# Designing a minibinder for a Hyphomicrobiales DUF3726 domain-containing protein

Target sequence: MIELSLNEVETLSAKAARGAGFSWGLAEDIGRAARRIAVEDDDWGVAMLSLAENAQSLDPPDPARAARWRKGEPDRPAERPLCPIRTAALLLDDPLPASALPLTIINVGLPMWLDAMLRRSAMRVARPVGSAAHADVVVEHRADIDQSATGRRGAIDERTLAALNSFAARTYVPESERSRVRGAGGGRVDDE

Starting binder, 63 residues: SREPFKRILRARNSAEEFRGLSIEEIEALLAFVRETGSPLEDELQAELREGLREVEAEEAARR

A model of the two together, with the target as the first chain:
């Protein structure tokens, strides 16, 4: 096991999220959420690796689905699991009216991430998670925002750390940018 | 408020996607990134500067 500071957890996770294809702002949000998970859960690194590996298999909520939520109508799931990150970002950017809560959202992928992303907002995940991979979740109004902080460090095993570093390495030299700049024979940095 | 800059950064991944912004908007984003101290700051600044160069080249080509 290797110990990281919470700042190192946040930075590594944000960079891995970029390497997995998340946008700049979502990657920063993911870094902060990973820091919050690490305070409470020794498996934050496994959670981050699962998110990075599944980034392209999780769908954002479509506009019609989001419109139903705002009207207080029952959710209508798609066939593939819903992306917890893009769903959280939508809810943070355009919060649901009080009349639409509590809301059950069906088939949320990696649902712990939805809760972690909403931690500092007026919304929380109330329903117990059924599966780590995907579950139906209940989003409800958060009456009190917990501001407790801990000095806990993020422990991570070497294999998980190496996998996250592999994702993070993609943010240093994007493939399309490398191709344009070095198309005539440029080399990669040799990373062992 | 800084919320509009955050929404822009959530929506965009690359220099090509920043092309829809004005020169002034990209310069404001560069200032925003320097002020907030993102863990992705260096990479993001590089991408924003590349987008700025592309917008400037497009404006020069239209003249």
């Amino acid at each position: 096991m290797i110990e990281l500071s919470l700042n190192e957890v946040e930075t590594l996770s944000a960079k891995a999220a970029r390497g997995a294809g998340f946008s700049w702002g979502l990657a920063e949000d993911i870094g902060r959420a990973a820091r919050r998970i690490a305070v409470e859960d020794d498996d934050w690194g496994v959670a981050m690796l699962s998110l990075a590996e599944n980034a392209q298999s999780l769908d954002p909520p479509d506009p019609a689905r989001a419109a139903r939520w705002r009207k207080g109508e029952p959710d209508r799931p798609a066939e593939r699991p819903l992306c917890p990150i893009r769903t959280a970002a939508l809810l943070l950017d355009d919060p649901l009216p009080a009349s639409a809560l509590p809301l059950t959202i069906i088939n949320v992928g990696l649902p712990m991430w939805l809760d972690a992303m909403l931690r500092r907002s007026a919304m929380r995940v109330a329903r117990p998670v059924g599966s780590a991979a995907h579950a139906d979740v209940v989003v409800e109004h958060r009456a009190d925002i917990d501001q407790s902080a801990t000095g806990r460090r993020g422990a991570i095993d070497e294999r998980t750390l190496a996998a996250l570093n592999s994702f993070a390495a993609r943010t240093y030299v994007p493939e399309s940018e490398r191709s344009r700049v070095r198309g005539a024979g440029g080399g990669r940095v040799d990373d062992e | 408020s800084r919320e509009p800059f955050k929404r822009i950064l959530r929506a965009r991944n690359s220099a090509e996607e920043f092309r829809g912004l004005s020169i002034e908007e990209i310069e404001a984003l560069l200032a925003f990134v320097r002020e907030t101290g993102s863990p992705l700051e260096d990479e993001l600044q590089a991408e924003l500067r590349e987008g700025l160069r592309e917008v400037e080249a497009e404006e020069a080509a239209r003249r």

The site on the target surrounds Trp24. It includes basic Lys15 and Arg18, acidic Glu28, Asp29 and Asp93, and the stretch from Thr171 to Val181. The binder meets it mainly with helices 1 and 4 and their adjoining loops. From here on, residues are the binder's unless marked as the target's.

All structures here are modeled and every effect on binding is a prediction, not a measurement. Each design is made from the current lead, the best so far, and compared with it.

## Helix 3 and the face toward the target's Trp24

Q: What does Leu30Met do in helix 3?

A: It is predicted to be harmless, with no real gain. Neither side chain keeps a contact with the target, which may be why one hydrophobic residue can stand in for another. The starting binder remains the current lead.

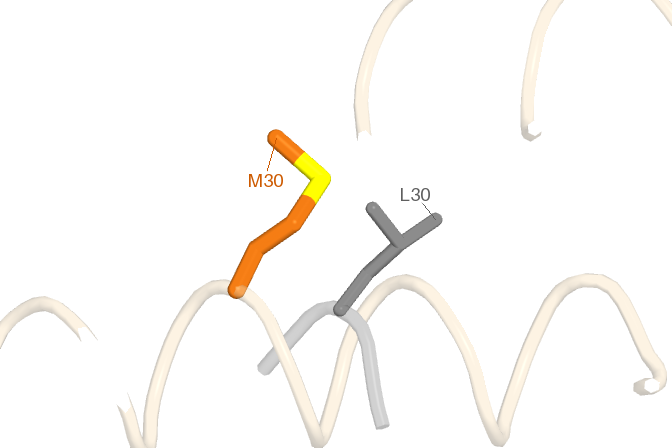
Leu30Met is shown with the old side chain gray and the new one orange; target residues, blue in other close-ups, are too distant to appear. These views use one predicted model apiece and draw its polar contacts as dashes; the discussion ignores those that don't recur across predictions.

Q: What happens when Leu9Gly and Ala11Lys in helix 1 join Glu47Tyr in helix 4?

A: Predicted affinity decreases sharply, and the binder can no longer be placed reliably. Leu9 made backbone hydrogen bonds with the target's Trp24 and Gly25, Ala11 grazed the target's Ser23, and Glu47 lay against the target's Trp24. Glycine can loosen a helix, but this design cannot separate the three mutations.

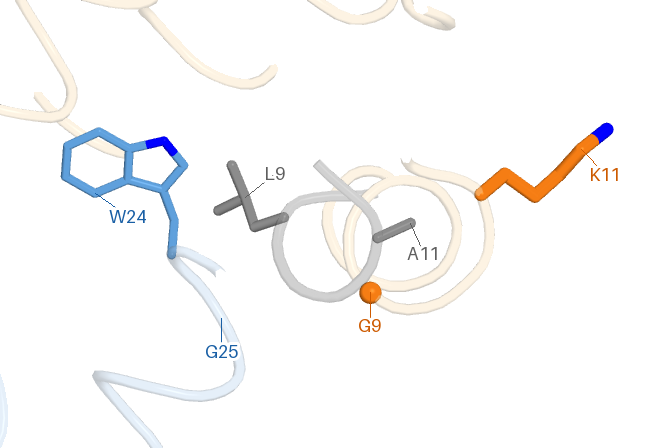
Leu9Gly and Ala11Lys are overlaid on the earlier pose beside the target's Trp24 and Gly25.

Q: How does Phe32Trp in helix 3 fare?

A: It scores about level with the current lead and is not kept. Neither ring has a lasting contact with the target. Elsewhere, Arg2 gains a hydrogen bond to the backbone of the target's Asp93, and Glu47 a salt bridge to the target's Arg188, without evident benefit.

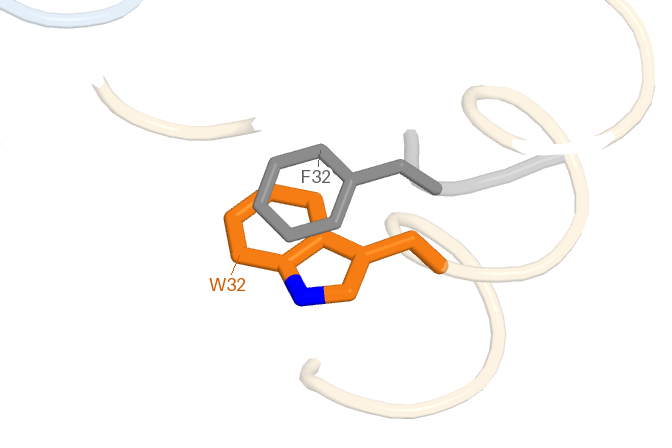
Phe32Trp is shown with no target residue near enough to draw.

Q: What follows from Arg7Trp in helix 1?

A: The mutation is predicted to be harmful. Arg7 rests against the target's Asp93 and hydrogen-bonds to its backbone, whereas tryptophan only brushes it. A flexible, positive side chain probably suits this acidic patch better than a rigid ring.

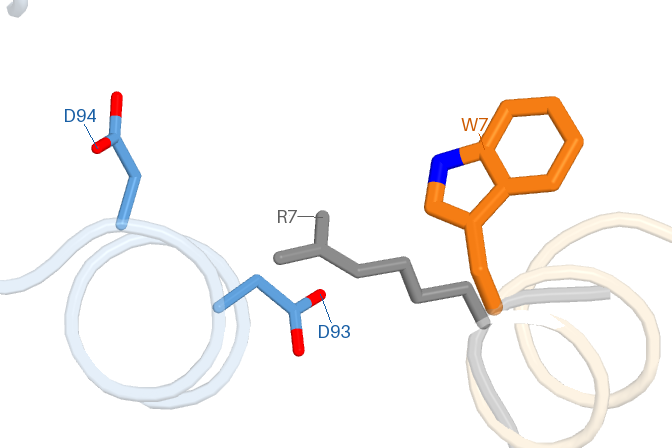
Arg7Trp appears beside the target's Asp93 and Asp94.

Q: What does Glu47Tyr do alone?

A: It scores far below the current lead, with no dependable binding pose. This mutation could therefore account for the earlier three-mutation loss, leaving Leu9Gly and Ala11Lys unjudged. Glutamate sat against the target's Trp24, where a bulky ring may not fit.

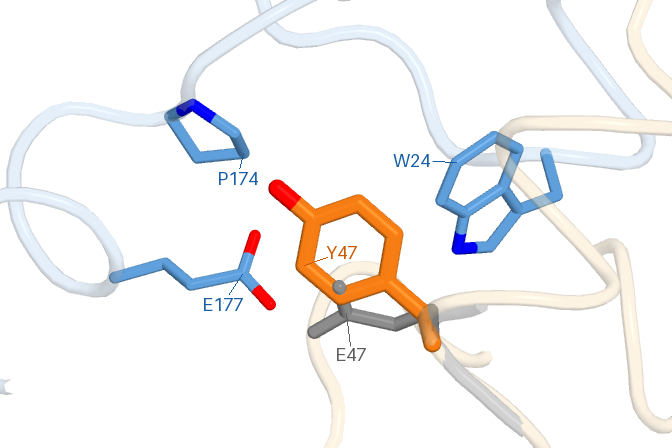
Glu47Tyr is overlaid on the earlier pose with the target's Trp24, Pro174 and Glu177.

Q: What about Glu47Asn together with Lys6Arg in helix 1?

A: Predicted affinity increases, and both mutations enter the current lead. Asn47 keeps the contact with the target's Trp24 using a shorter, neutral side chain. Arg6 loses the salt bridges lysine made to the target's Glu28 and Asp29, and stays near the target's positive Arg32. Glu43 also loses its bridge to the target's Lys15. These contacts do not explain the gain, and this design cannot assign it to either mutation.

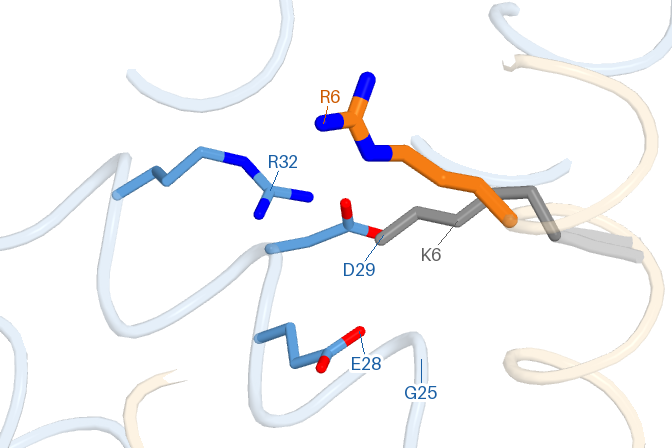
Lys6Arg is shown with the target's Gly25, Glu28, Asp29 and Arg32.

## Helix 4 and the end of helix 1

Q: How do Phe18Trp in helix 2 and Glu43Ile in helix 4 perform together?

A: The pair scores below the current lead. Trp18 settles against the target's Trp24, which phenylalanine only skimmed. Ile43 keeps glutamate's contact with that ring and adds the target's Thr171 and Tyr172. The extra packing does not explain the loss; removing a negative charge near the target's Lys15 and Arg18 is one possible cause.

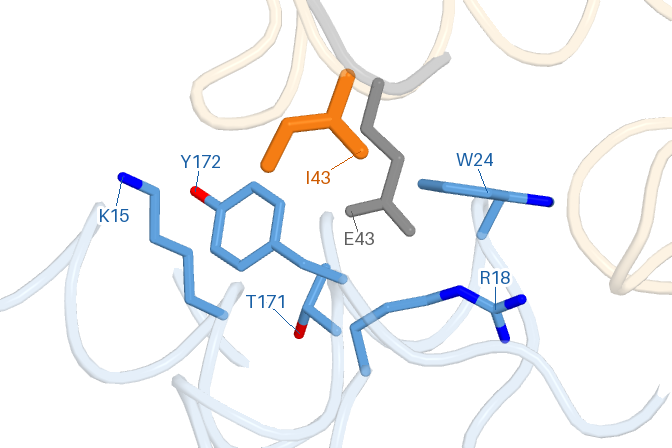
Glu43Ile appears among the target's Lys15, Arg18, Trp24, Thr171 and Tyr172.

Q: What does Glu50Val do, further along helix 4?

A: It is predicted to be helpful and is carried forward. Glu50 had no stable partner on the target, while valine sits against the target's Pro174. A small hydrophobic side chain plausibly suits that nonpolar ring. Meanwhile, Asn13 moves a hydrogen bond from the backbone of the target's Ser23 to that of its Gly21.

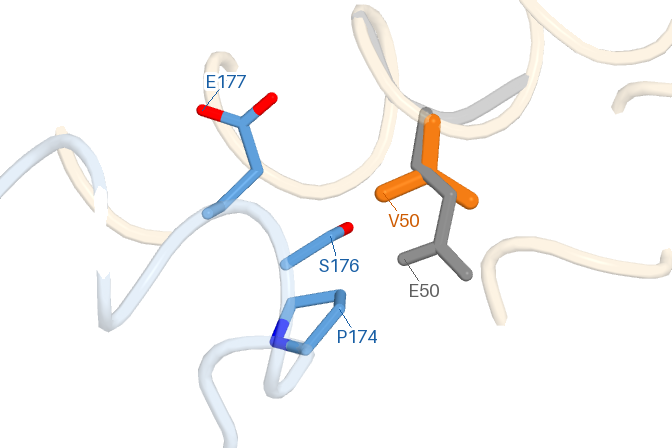
Glu50Val is shown near the target's Pro174, Ser176 and Glu177, with the old binder overlaid on the new pose.

Q: What if Asn13Ser, in the loop after helix 1, accompanies the reversion Asn47Glu?

A: Predicted affinity decreases. Ser13 hydrogen-bonds through its backbone to the target's Arg18 and Trp24, but lacks asparagine's side-chain bonds to the target's Arg18 and Gly21. Asn47 touched the target's Trp24 and Pro174, while Glu47 keeps only the tryptophan. Either mutation could be responsible.

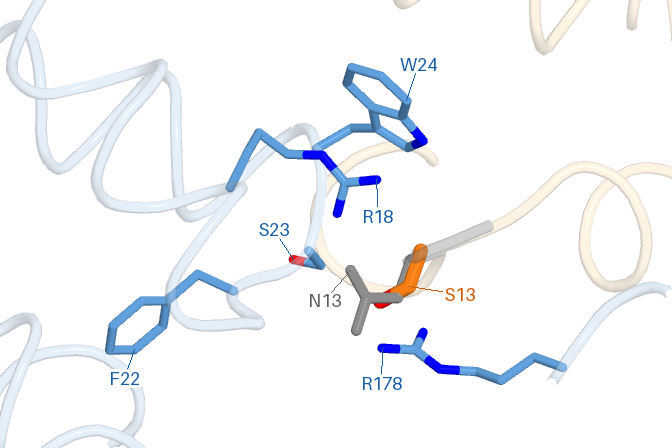
Asn13Ser is shown near the target's Arg18, Ser23 and Trp24, with the old binder overlaid on the new pose.

Q: How does helix 4 respond to Glu43Pro?

A: The mutation is predicted to be very harmful, and the binder shifts on the target. In the current lead, Glu43 forms a salt bridge with the target's Arg18 and a hydrogen bond to the backbone of its Tyr172. Proline loses both, though it still touches the target's Trp24 and Thr171. Lacking a backbone NH, it may also disturb the helix.

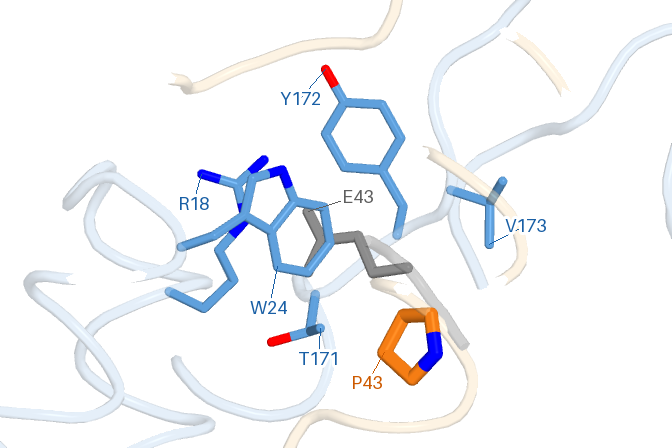
Glu43Pro appears with the target's Arg18, Trp24, Thr171 and Tyr172.

Q: What comes of combining Arg10Gly in helix 1, Arg12Gln in the next loop and Glu43Leu?

A: The design scores far below the current lead, and its placement is uncertain. Arg10 had formed salt bridges with the target's Asp29 and Asp93 and lain across its Gly25 and Leu26. Arg12 had shared a backbone hydrogen bond with the target's Trp24. Losing the charge pairs of both Arg10 and Glu43 is a plausible cause, but no mutation is isolated.

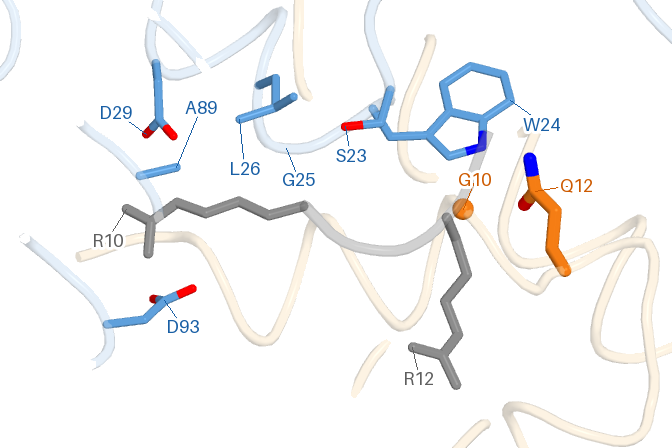
Arg10Gly and Arg12Gln are overlaid on the earlier pose near the target's Trp24, Gly25, Leu26, Asp29 and Asp93.

Q: What does Asn47Glu do by itself?

A: Predicted affinity decreases. Glutamate again holds on to the target's Trp24 but loses its Pro174, so the earlier loss with Asn13Ser need not have come from serine. Taken with the tyrosine result, this suggests that position 47 prefers a compact, neutral side chain.

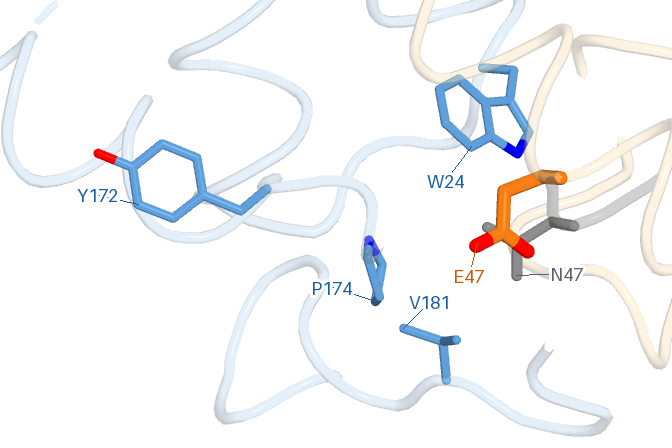
Asn47Glu is shown with the target's Trp24, Tyr172, Pro174 and Val181.

## The binder's loops and the length of helix 4

Q: How does Leu40Ile, in the loop before helix 4, fare with Arg53Leu and Glu56Asn in that helix?

A: The combination is predicted to be harmful. Ile40 retains leucine's contacts with the target's Ala14, Lys15, Arg18 and Trp24 and adds its Glu28. Position 56 has no regular contact before or after. Leu53 gives up arginine's hydrogen bond to the target's Ser176 and salt bridge to its Glu177, a likely but unproven source of the loss.

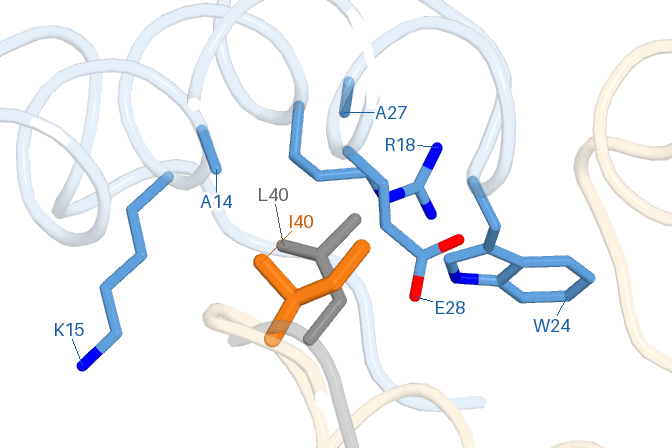
Leu40Ile appears among the target's Ala14, Lys15, Arg18, Trp24 and Glu28.

Q: What happens when Asn13Ser and Leu30Met are joined by Asp42Glu in helix 4?

A: This design scores above the current lead and replaces it. Ser13 keeps only the backbone hydrogen bond to the target's Arg18, Met30 still has no persistent contact, and the longer Glu42 just reaches the target's Val181. Elsewhere, Arg49 gains a salt bridge with the target's Glu177 and leans on its Arg180. That may contribute, though no single mutation can take the credit.

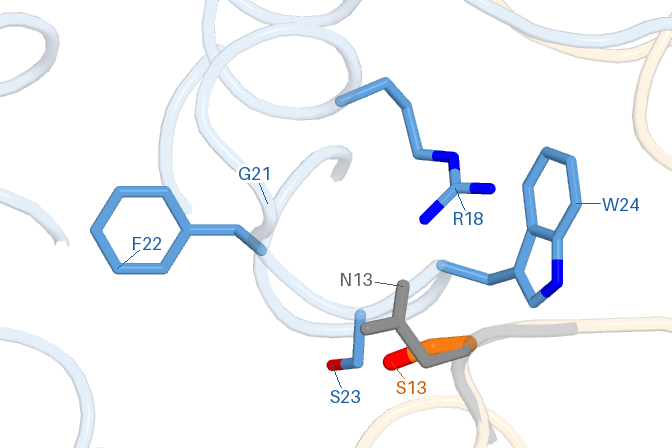
Asn13Ser is shown with the target's Arg18, Gly21, Ser23 and Trp24.

Q: What is the effect of Val55Ala in helix 4?

A: Predicted affinity is essentially unchanged, and the current lead stays. Neither residue engages the target consistently. Leu40 gains contact with the target's Trp24, while Glu43 loses its bonds to the target's Arg18 and Tyr172, a caution against treating those bonds as indispensable.

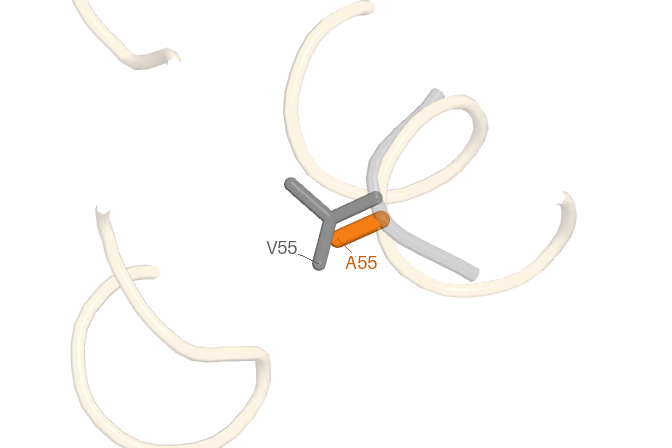
Val55Ala is shown with the old binder overlaid on the new pose and no target residue in range.

Q: How do Glu43Pro and Asn47Glu behave as a pair?

A: They score below the current lead. Pro43 preserves the packing but loses the salt bridge to the target's Arg18 and the hydrogen bond to its Tyr172. Glu47 trades the target's Pro174 for its Glu175, where the like charges probably repel.

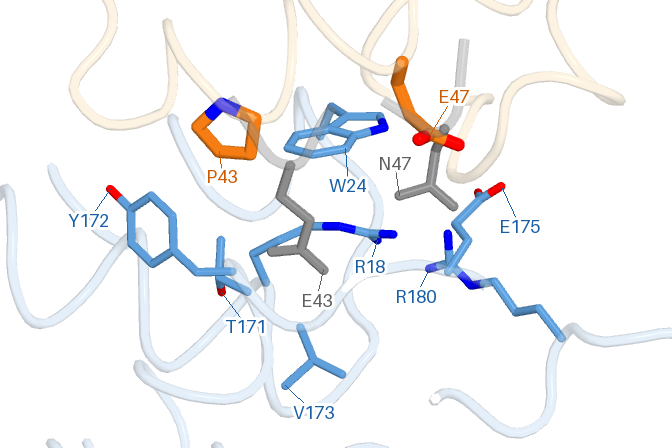
Glu43Pro and Asn47Glu appear with the target's Arg18, Trp24, Tyr172 and Glu175.

Q: And Glu43Pro alone, in this current lead?

A: It is again predicted to be harmful, though less severely than in its earlier solo test. The same polar bonds disappear, and Ala46 and Asn47 lose touch with the target's Glu177 and Pro174, respectively. Proline may thus alter how helix 4 lies on the target.

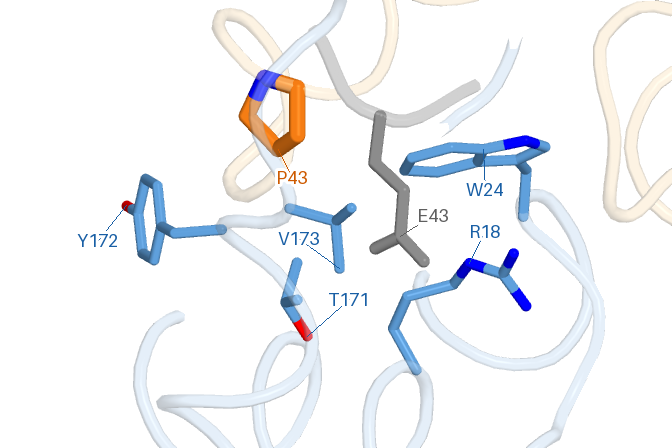
Glu43Pro is shown beside the target's Arg18, Trp24, Thr171 and Tyr172.

## The whole interface

The best design carries Lys6Arg, Asn13Ser, Leu30Met, Asp42Glu, Glu47Asn and Glu50Val. It scores far above the starting binder, and its interface is predicted with confidence.

Final sequence: SREPFRRILRARSSAEEFRGLSIEEIEALMAFVRETGSPLEEELQANLRVGLREVEAEEAARR

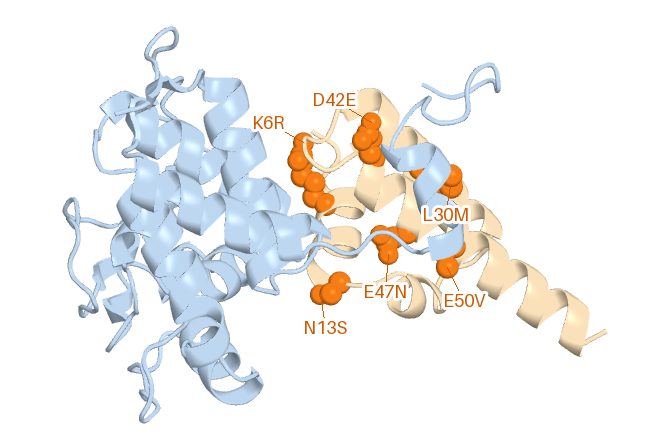
The final complex shows the target in pale blue and the binder in pale orange, with side chains that differ from the start as orange spheres.

The predictions favor arginines at positions 7 and 10, facing the target's acidic Asp29, Asp93 and Asp94, although only Arg7 was tested alone. Leu9, Phe18 and Leu44 give the target's Trp24 a hydrophobic surround, and Leu40 covers the target's helix around Ala14. These roles rest on modeled contacts rather than single mutations.

Along helix 4, the predictions favor glutamate at 43 near the target's Arg18, compact and neutral asparagine at 47 against its Trp24 and Pro174, and hydrophobic valine at 50 on that same proline. Arginines at 49 and 53 complement the target's Glu177. Positions 30, 32 and 55 tolerate the mutations tried but gain nothing from them alone.

The predictions argue against tryptophan at 7, proline at 43, and tyrosine or glutamate at 47. With less certainty, because other mutations came along, they also discourage removing Arg10 or Arg53 and placing isoleucine or leucine at 43.